# Mutating a helical minibinder against a Hymenobacter heavy-metal resistance protein

A tryptophan in a loop marked one end of the site on the target, a heavy-metal resistance protein from Hymenobacter (possibly a single domain of it). The rest of the site was mostly helical, mixing arginines and glutamates with nonpolar patches. All structures and outcomes here were computed, with no affinity measurements behind them.

Target sequence: MKNVSAFFFFLVMLAGYVATADSGDQNELSARSTQLTRRMALRTPLNEGQYMKVRQLNMRLLAEVPAAQAQFSGDAAALDKQLAEVQARYEWDLATILWPRQMQAYTQAKADLMAFGNR

Starting 75-residue binder: MSEAEQRESRRRLYLRLAAESPEQLEQAFRVLAAELRRAGKLDPEVEAVLRADLKQLAEEFLREVAERIAEIDAA

Here is the predicted structure of the unmutated complex.
């Protein structure tokens, strides 16, 4: 099964090596956002101002995934739909921060990560 | 923002990311180890594997940072 959500699930699985469905710990959320944003900074690439904005956006993303898991536990179809909506909002907002060339680089980096994660 | 200003902004960011790498490696280890400990899945062998994997990822990150800085400096 391949779809747009595969990249999102890969990112969540990679960052969620230690994920909890209901983590409220801001220090852990901030640390995970920083790790994700550091990886993105080299692949997009980002400048300093964009880095700060993307890091904030990533904190929202990493908070929304456990919230969706808690809300739709036991309903895989509803969870998949909610996660797709979370990803769509994230990418829409990311496109307001990045220039078109950078957004194209983001898309390529996402595709590369999905290919690596399919092993 | 001009192309030169964009390159310089990225260069400053990359130098900062490289400088932060030892601290970020330690923080990543603490977070992941704490979660494994809470799940009852941390023992010395697992800890050693985690530490080795994170060290390799940090080294790969630093190599990529160096490549990006070299590209900027060559431009």
């Amino acid at each position: 099964m391949k779809n747009v959500s595969a990249f999102f699930f890969f990112l969540v699985m990679l960052a969620g090596y230690v994920a909890t469905a209901d983590s409220g710990d801001q220090n852990e959320l901030s640390a995970r956002s920083t790790q994700l944003t550091r990886r993105m900074a080299l692949r997009t690439p980002l400048n300093e101002g964009q880095y700060m904005k993307v890091r904030q956006l990533n904190m929202r993303l990493l908070a929304e995934v456990p919230a969706a898991q808690a809300q739709f536990s036991g309903d895989a179809a509803a969870l998949d739909k909610q996660l797709a909506e979370v990803q769509a909002r994230y990418e829409w907002d990311l496109a307001t921060i990045l220039w078109p060339r950078q957004m194209q680089a983001y898309t390529q980096a996402k595709a590369d990560l999905m290919a690596f994660g399919n092993r | 923002m001009s192309e030169a200003e964009q390159r310089e902004s990225r260069r400053r960011l990359y130098l900062r990311l490289a400088a932060e790498s030892p601290e970020q490696l330690e923080q990543a280890f603490r977070v992941l180890a704490a979660e494994l400990r809470r799940a009852g899945k941390l023992d010395p062998e697992v800890e050693a594997v985690l530490r080795a994997d994170l060290k390799q990822l940090a080294e790969e990150f630093l190599r990529e940072v160096a490549e990006r800085i070299a590209e900027i400096d060559a431009a």

Each design was built on and compared with the best one so far, called the template.

## A28M

Binder Ala28, on helix 1, only grazed target Gln35. Swapping in A28M was predicted to leave a far weaker binder, and the template stayed. No reliable pose emerged, so contacts could not explain the loss.

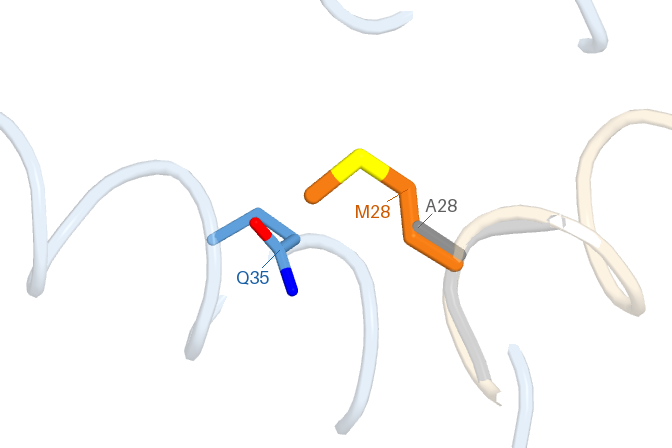
A28M laid onto the template's pose near target Gln35, with the old side chain gray, the new one orange and target residues blue. Here and below, any dashes link polar atoms that lie close in one sampled model; the text follows the consensus of the predictions, so the two can differ.

## L32E

Binder Leu32, on helix 1, rested against target Tyr17. L32E made for a far better predicted binder and became the template. Glu32 formed a salt bridge with target Arg32, suggesting that an acid suited this basic spot.

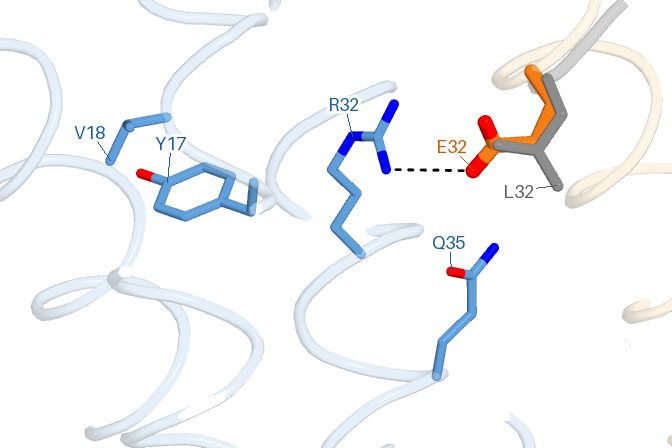
L32E with target Tyr17, Val18, Arg32 and Gln35.

## R10Q

Early in helix 1, binder Arg10 lay along the target's loop at Pro45, Leu46 and Asn47. The computed outcome of R10Q was an improvement, and it was carried forward. Gln10 still met Pro45 and Asn47, while binder Gln6 and Ser9 gained hydrogen bonds to target Asn47 and Glu48, respectively. Binder Glu32 also reached target Tyr17. The shorter, neutral side chain may have let its neighbours settle against the loop.

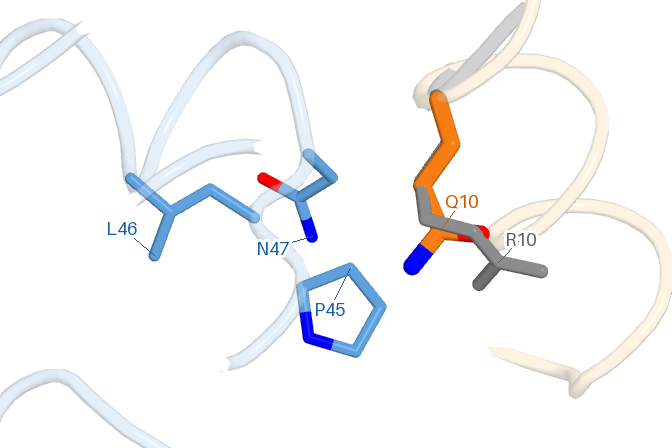
R10Q with target Pro45, Leu46 and Asn47.

## V31L

Binder Val31, on helix 1, touched target Glu28 and Arg32. V31L was modelled as neither tighter nor looser and was set aside. Leucine added target Ala31, but binder Glu32 left target Tyr17, perhaps an even trade.

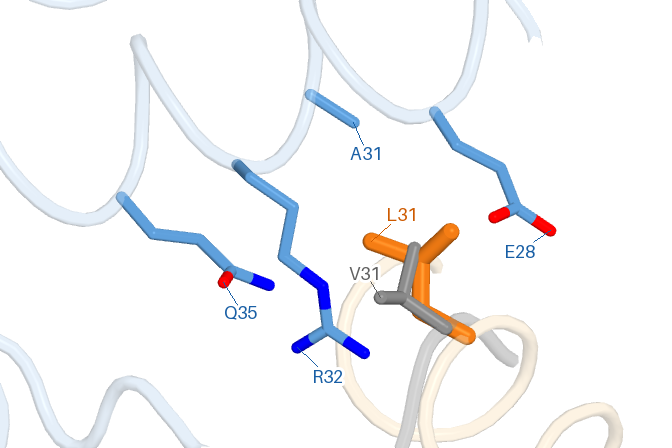
V31L with target Glu28, Ala31, Arg32 and Gln35.

## L57E

Binder Leu57, on helix 2, brushed target Arg39. Swapping in L57E left an about equally good binder in the prediction, so the template stayed. Glu57 found no lasting partner, and only scattered packing contacts shifted elsewhere.

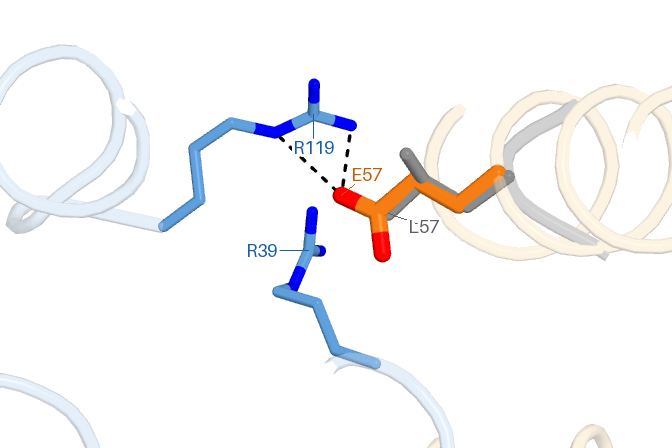
L57E with target Arg39 and Arg119.

## S9A

Binder Ser9, on helix 1, hydrogen-bonded to the backbone and side chain of target Glu48. S9A made for a worse predicted binder and was dropped. Alanine merely skimmed target Asn47, and binder Arg12 lost its salt bridge to Glu48. The serine hydroxyl probably helped position this end of the helix.

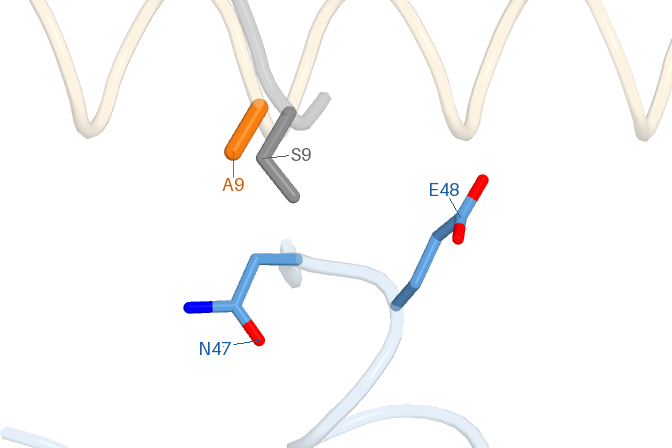
S9A with target Asn47 and Glu48.

## Y14F, Q24F and R68K

On helix 1, binder Tyr14 touched target Ala41 and Leu42, hydrogen-bonding to the Ala41 backbone, and binder Gln24 leaned on target Arg38. On helix 2, binder Arg68 hydrogen-bonded to the Leu42 backbone. The computed outcome of Y14F, Q24F and R68K together was little change, and none was kept.

Both backbone bonds disappeared, as did binder Glu20's salt bridge to target Arg38. Added packing may have compensated: Phe14 reached target Pro45, Phe24 reached target Thr34 and Gln35, and Lys68 lay against target Leu42.

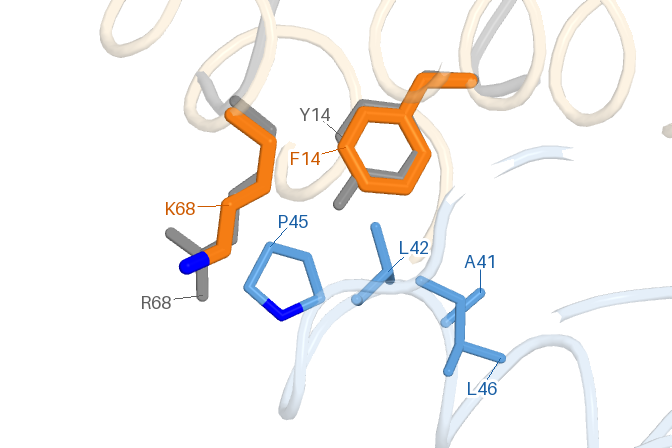
Y14F and R68K with target Ala41, Leu42, Pro45 and Leu46.

## Q24E

Binder Gln24 rested on target Arg38. Q24E was expected to bind about as tightly as the template and was not retained. Glu24 touched the same arginine without forming a salt bridge, and binder Glu20 lost its own, so the added charge apparently bought nothing.

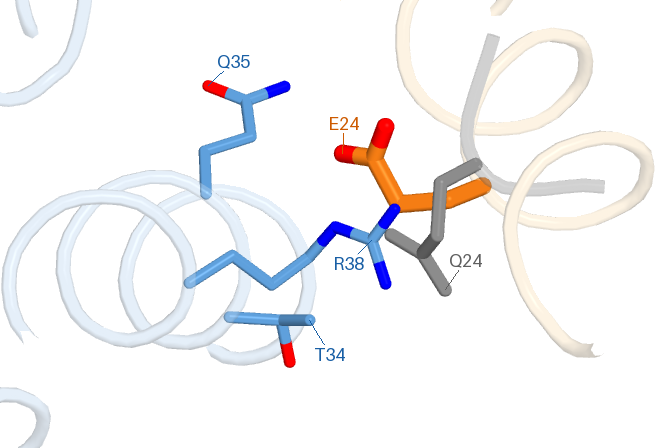
Q24E with target Thr34, Gln35 and Arg38.

## A28E, V31L and E32D

Binder Ala28 had no stable contact, and binder Val31 touched target Glu28 and Arg32. Binder Glu32 met target Tyr17 and paired with Arg32. Swapping in A28E, V31L and E32D was predicted to leave a far weaker binder, and the set was discarded. No dependable pose remained. Since V31L alone had been neutral, suspicion fell on the new charge at 28, the shorter acid at 32, or the combination.

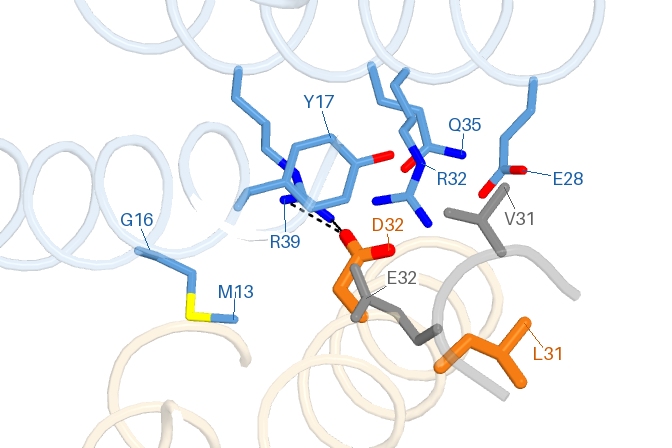
E32D and V31L with target residues including Tyr17, Glu28 and Arg32.

## Q6M, S9N and Y14F

Binder Gln6 hydrogen-bonded to target Asn47 and lay against target Trp99. Binder Ser9 and Tyr14 hydrogen-bonded to target Glu48 and Ala41, respectively. Q6M, S9N and Y14F made for a far worse predicted binder, and the template stayed. The variant could not be placed with confidence. Disturbing these polar anchors together was a plausible cause, though no single mutation could be blamed.

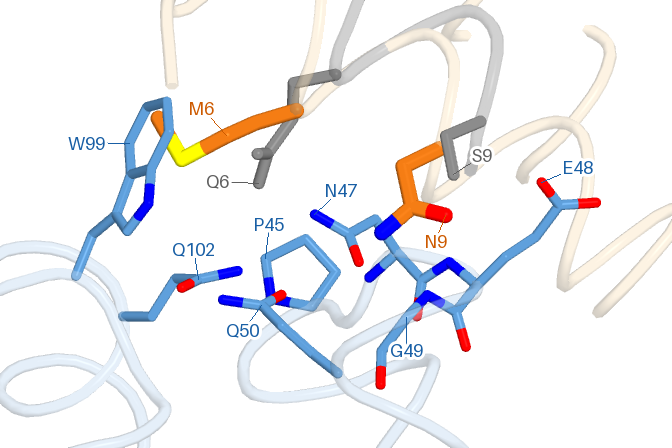
Q6M and S9N laid onto the template's pose, near target residues including Asn47, Glu48 and Trp99.

## A28M, D43T and L57E

Binder Ala28 and the binder's loop residue Asp43 had no consistent partners, while Leu57 brushed target Arg39. The computed outcome of A28M, D43T and L57E was an improvement, and all three entered the template.

Met28 nestled against target Ala31 and Gln35. Binder Glu57 hydrogen-bonded to that glutamine and formed a salt bridge with target Arg39, while Thr43 stayed off the interface. Binder Ser21 gained a hydrogen bond to target Arg38 as binder Glu20 lost its bridge there. A28M had been very harmful in the starting design and L57E alone neutral, so the gain seemed to depend on the combination or on earlier mutations.

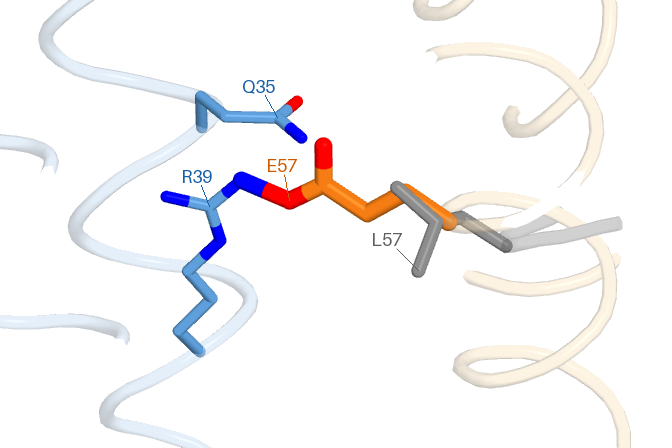
L57E with target Gln35 and Arg39.

## E64K

Binder Glu64, on helix 2, touched target Leu42 and formed a salt bridge with target Arg43. E64K was modelled as neither tighter nor looser and was not kept. Lysine retained the Leu42 contact but lost the bridge. That pair may have mattered little, or binder Tyr14's new hydrogen bond to the target's Leu46 backbone may have compensated.

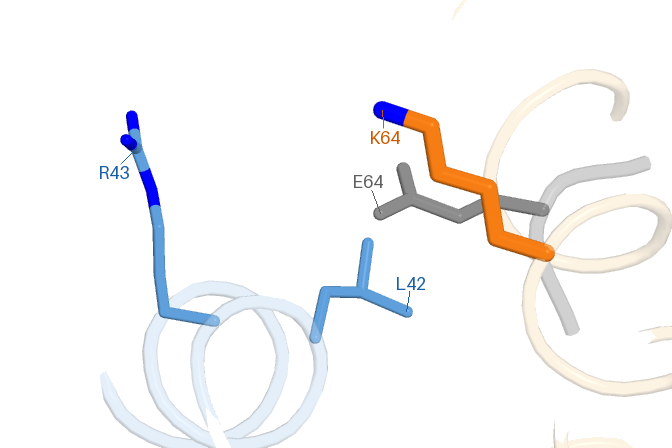
E64K with target Leu42 and Arg43.

## Q24H

Binder Gln24 now touched target Thr34 and Arg38 and hydrogen-bonded to target Gln35 and the Ala31 backbone. Swapping in Q24H left a comparable predicted binder, so glutamine stayed. Histidine lost the backbone bond but kept the other contacts and added packing against Gln35, apparently a fair substitute.

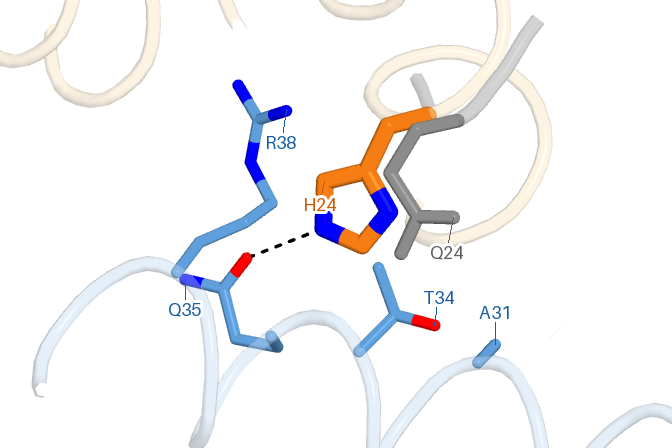
Q24H with target Ala31, Thr34, Gln35 and Arg38.

## Q27W

Binder Gln27, on helix 1, scarcely reached target Ala31. Q27W made for essentially unchanged predicted binding and was set aside. Tryptophan covered target Asn27, Ser30 and Ala31 and hydrogen-bonded to Asn27. The contacts did not explain why this brought no gain.

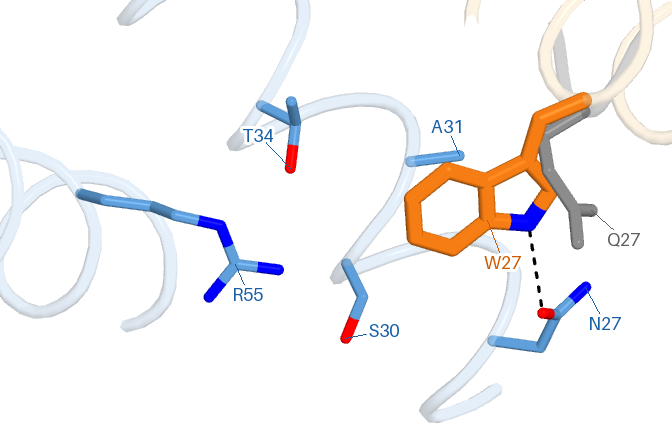
Q27W with target residues including Asn27, Ser30 and Ala31.

## R38Q

The binder's own Arg38, late in helix 1, formed a salt bridge with target Glu28. The computed outcome of R38Q was no appreciable change, and the template stayed. Glutamine had no persistent contact, suggesting that the bridge had contributed little, as is common for exposed ion pairs.

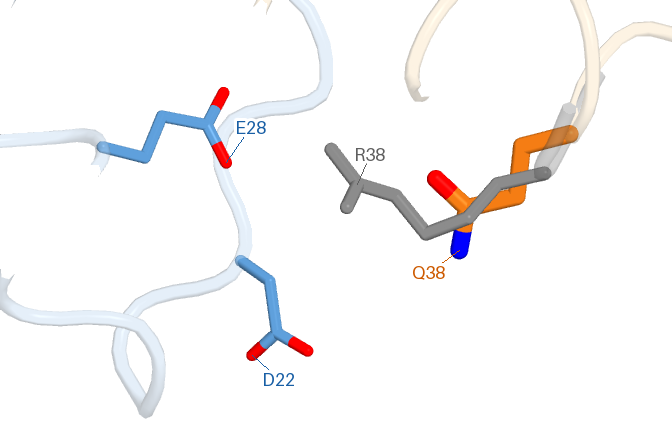
R38Q with target Asp22 and Glu28.

## L17E, V31D and E64W

Binder Leu17, on helix 1, lay against target Arg38 and Tyr51, its backbone hydrogen-bonding to that arginine. Binder Val31 touched target Glu28 and Arg32, and binder Glu64 met target Leu42 and Arg43. L17E, V31D and E64W were predicted to make the binder far looser and were discarded. No trustworthy pose emerged. Charging a nonpolar contact at 17, placing an acid near target Glu28, or adding bulk at 64 could each have contributed.

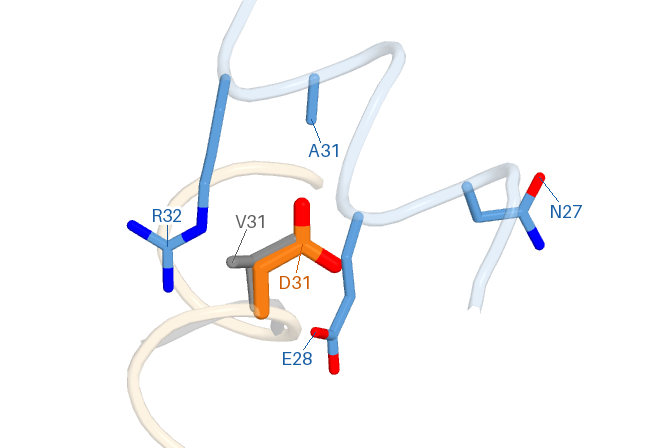
V31D laid onto the template's pose, with target Asn27, Glu28, Ala31 and Arg32.

## E32L

Binder Glu32 touched target Tyr17 and paired with target Arg32. Swapping leucine back in with E32L left an about equally good predicted binder, and glutamate stayed. Leu32 only grazed Arg32. Given the large earlier gain from L32E, the intervening mutations may have made the interface less reliant on this bridge.

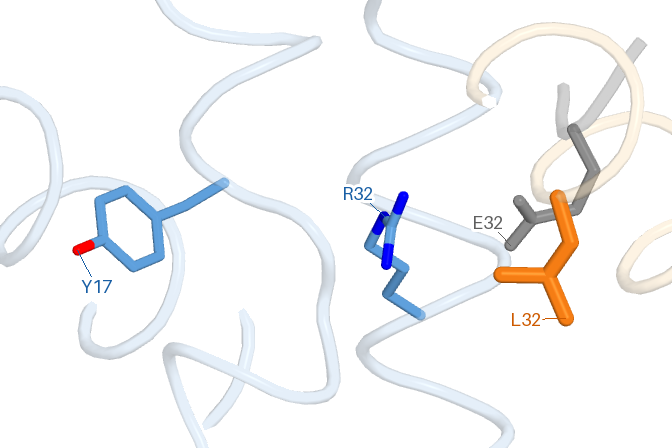
E32L with target Tyr17 and Arg32.

## The final design and what the target wanted

The best design carried R10Q, A28M, L32E, D43T and L57E. It was predicted to bind far better than the start, with a confidently modelled interface.

Final sequence: MSEAEQRESQRRLYLRLAAESPEQLEQMFRVEAAELRRAGKLTPEVEAVLRADLKQEAEEFLREVAERIAEIDAA

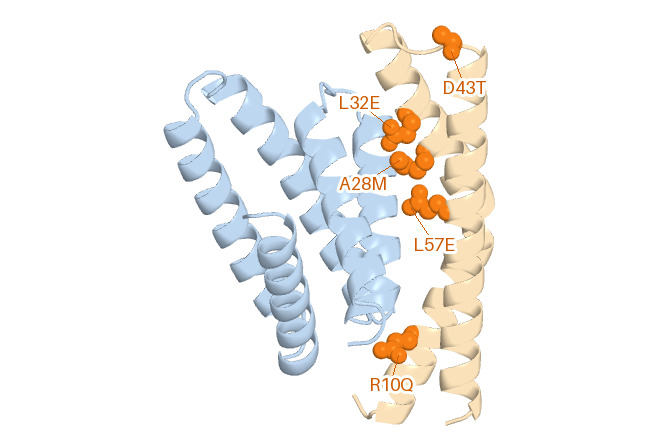
The final complex, with the target pale blue, the binder pale orange and side chains that differ from the start as orange spheres.

Near target Trp99, Asn47 and Glu48, the predictions favored neutral polar side chains on the binder: Gln6, Ser9 with its hydroxyl, and glutamine over arginine at 10. In the middle, binder Leu13 and Leu17 covered target Tyr51, while binder Tyr14, Phe61 and Val65 gathered around target Leu42. This suggested a need for nonpolar surface there, although none of these positions was mutated alone.

Along the target's arginine-rich helix, the predictions favored binder glutamates at 32 and 57, facing target Arg32 and Arg39, and methionine at 28. Each depended on context: Glu32 mattered greatly early but little later, and Met28 and Glu57 appeared in an improved design only together and alongside Thr43. Binder positions 24, 27, 38 and 64 tolerated the single mutations tried, without gain.

The predictions argued against removing the Ser9 hydroxyl, altering binder positions 6, 9 and 14 together, or adding Met28 alone to the starting design. Acids at binder positions 17, 28 and 31 also looked best avoided, though that evidence came only from combined mutations.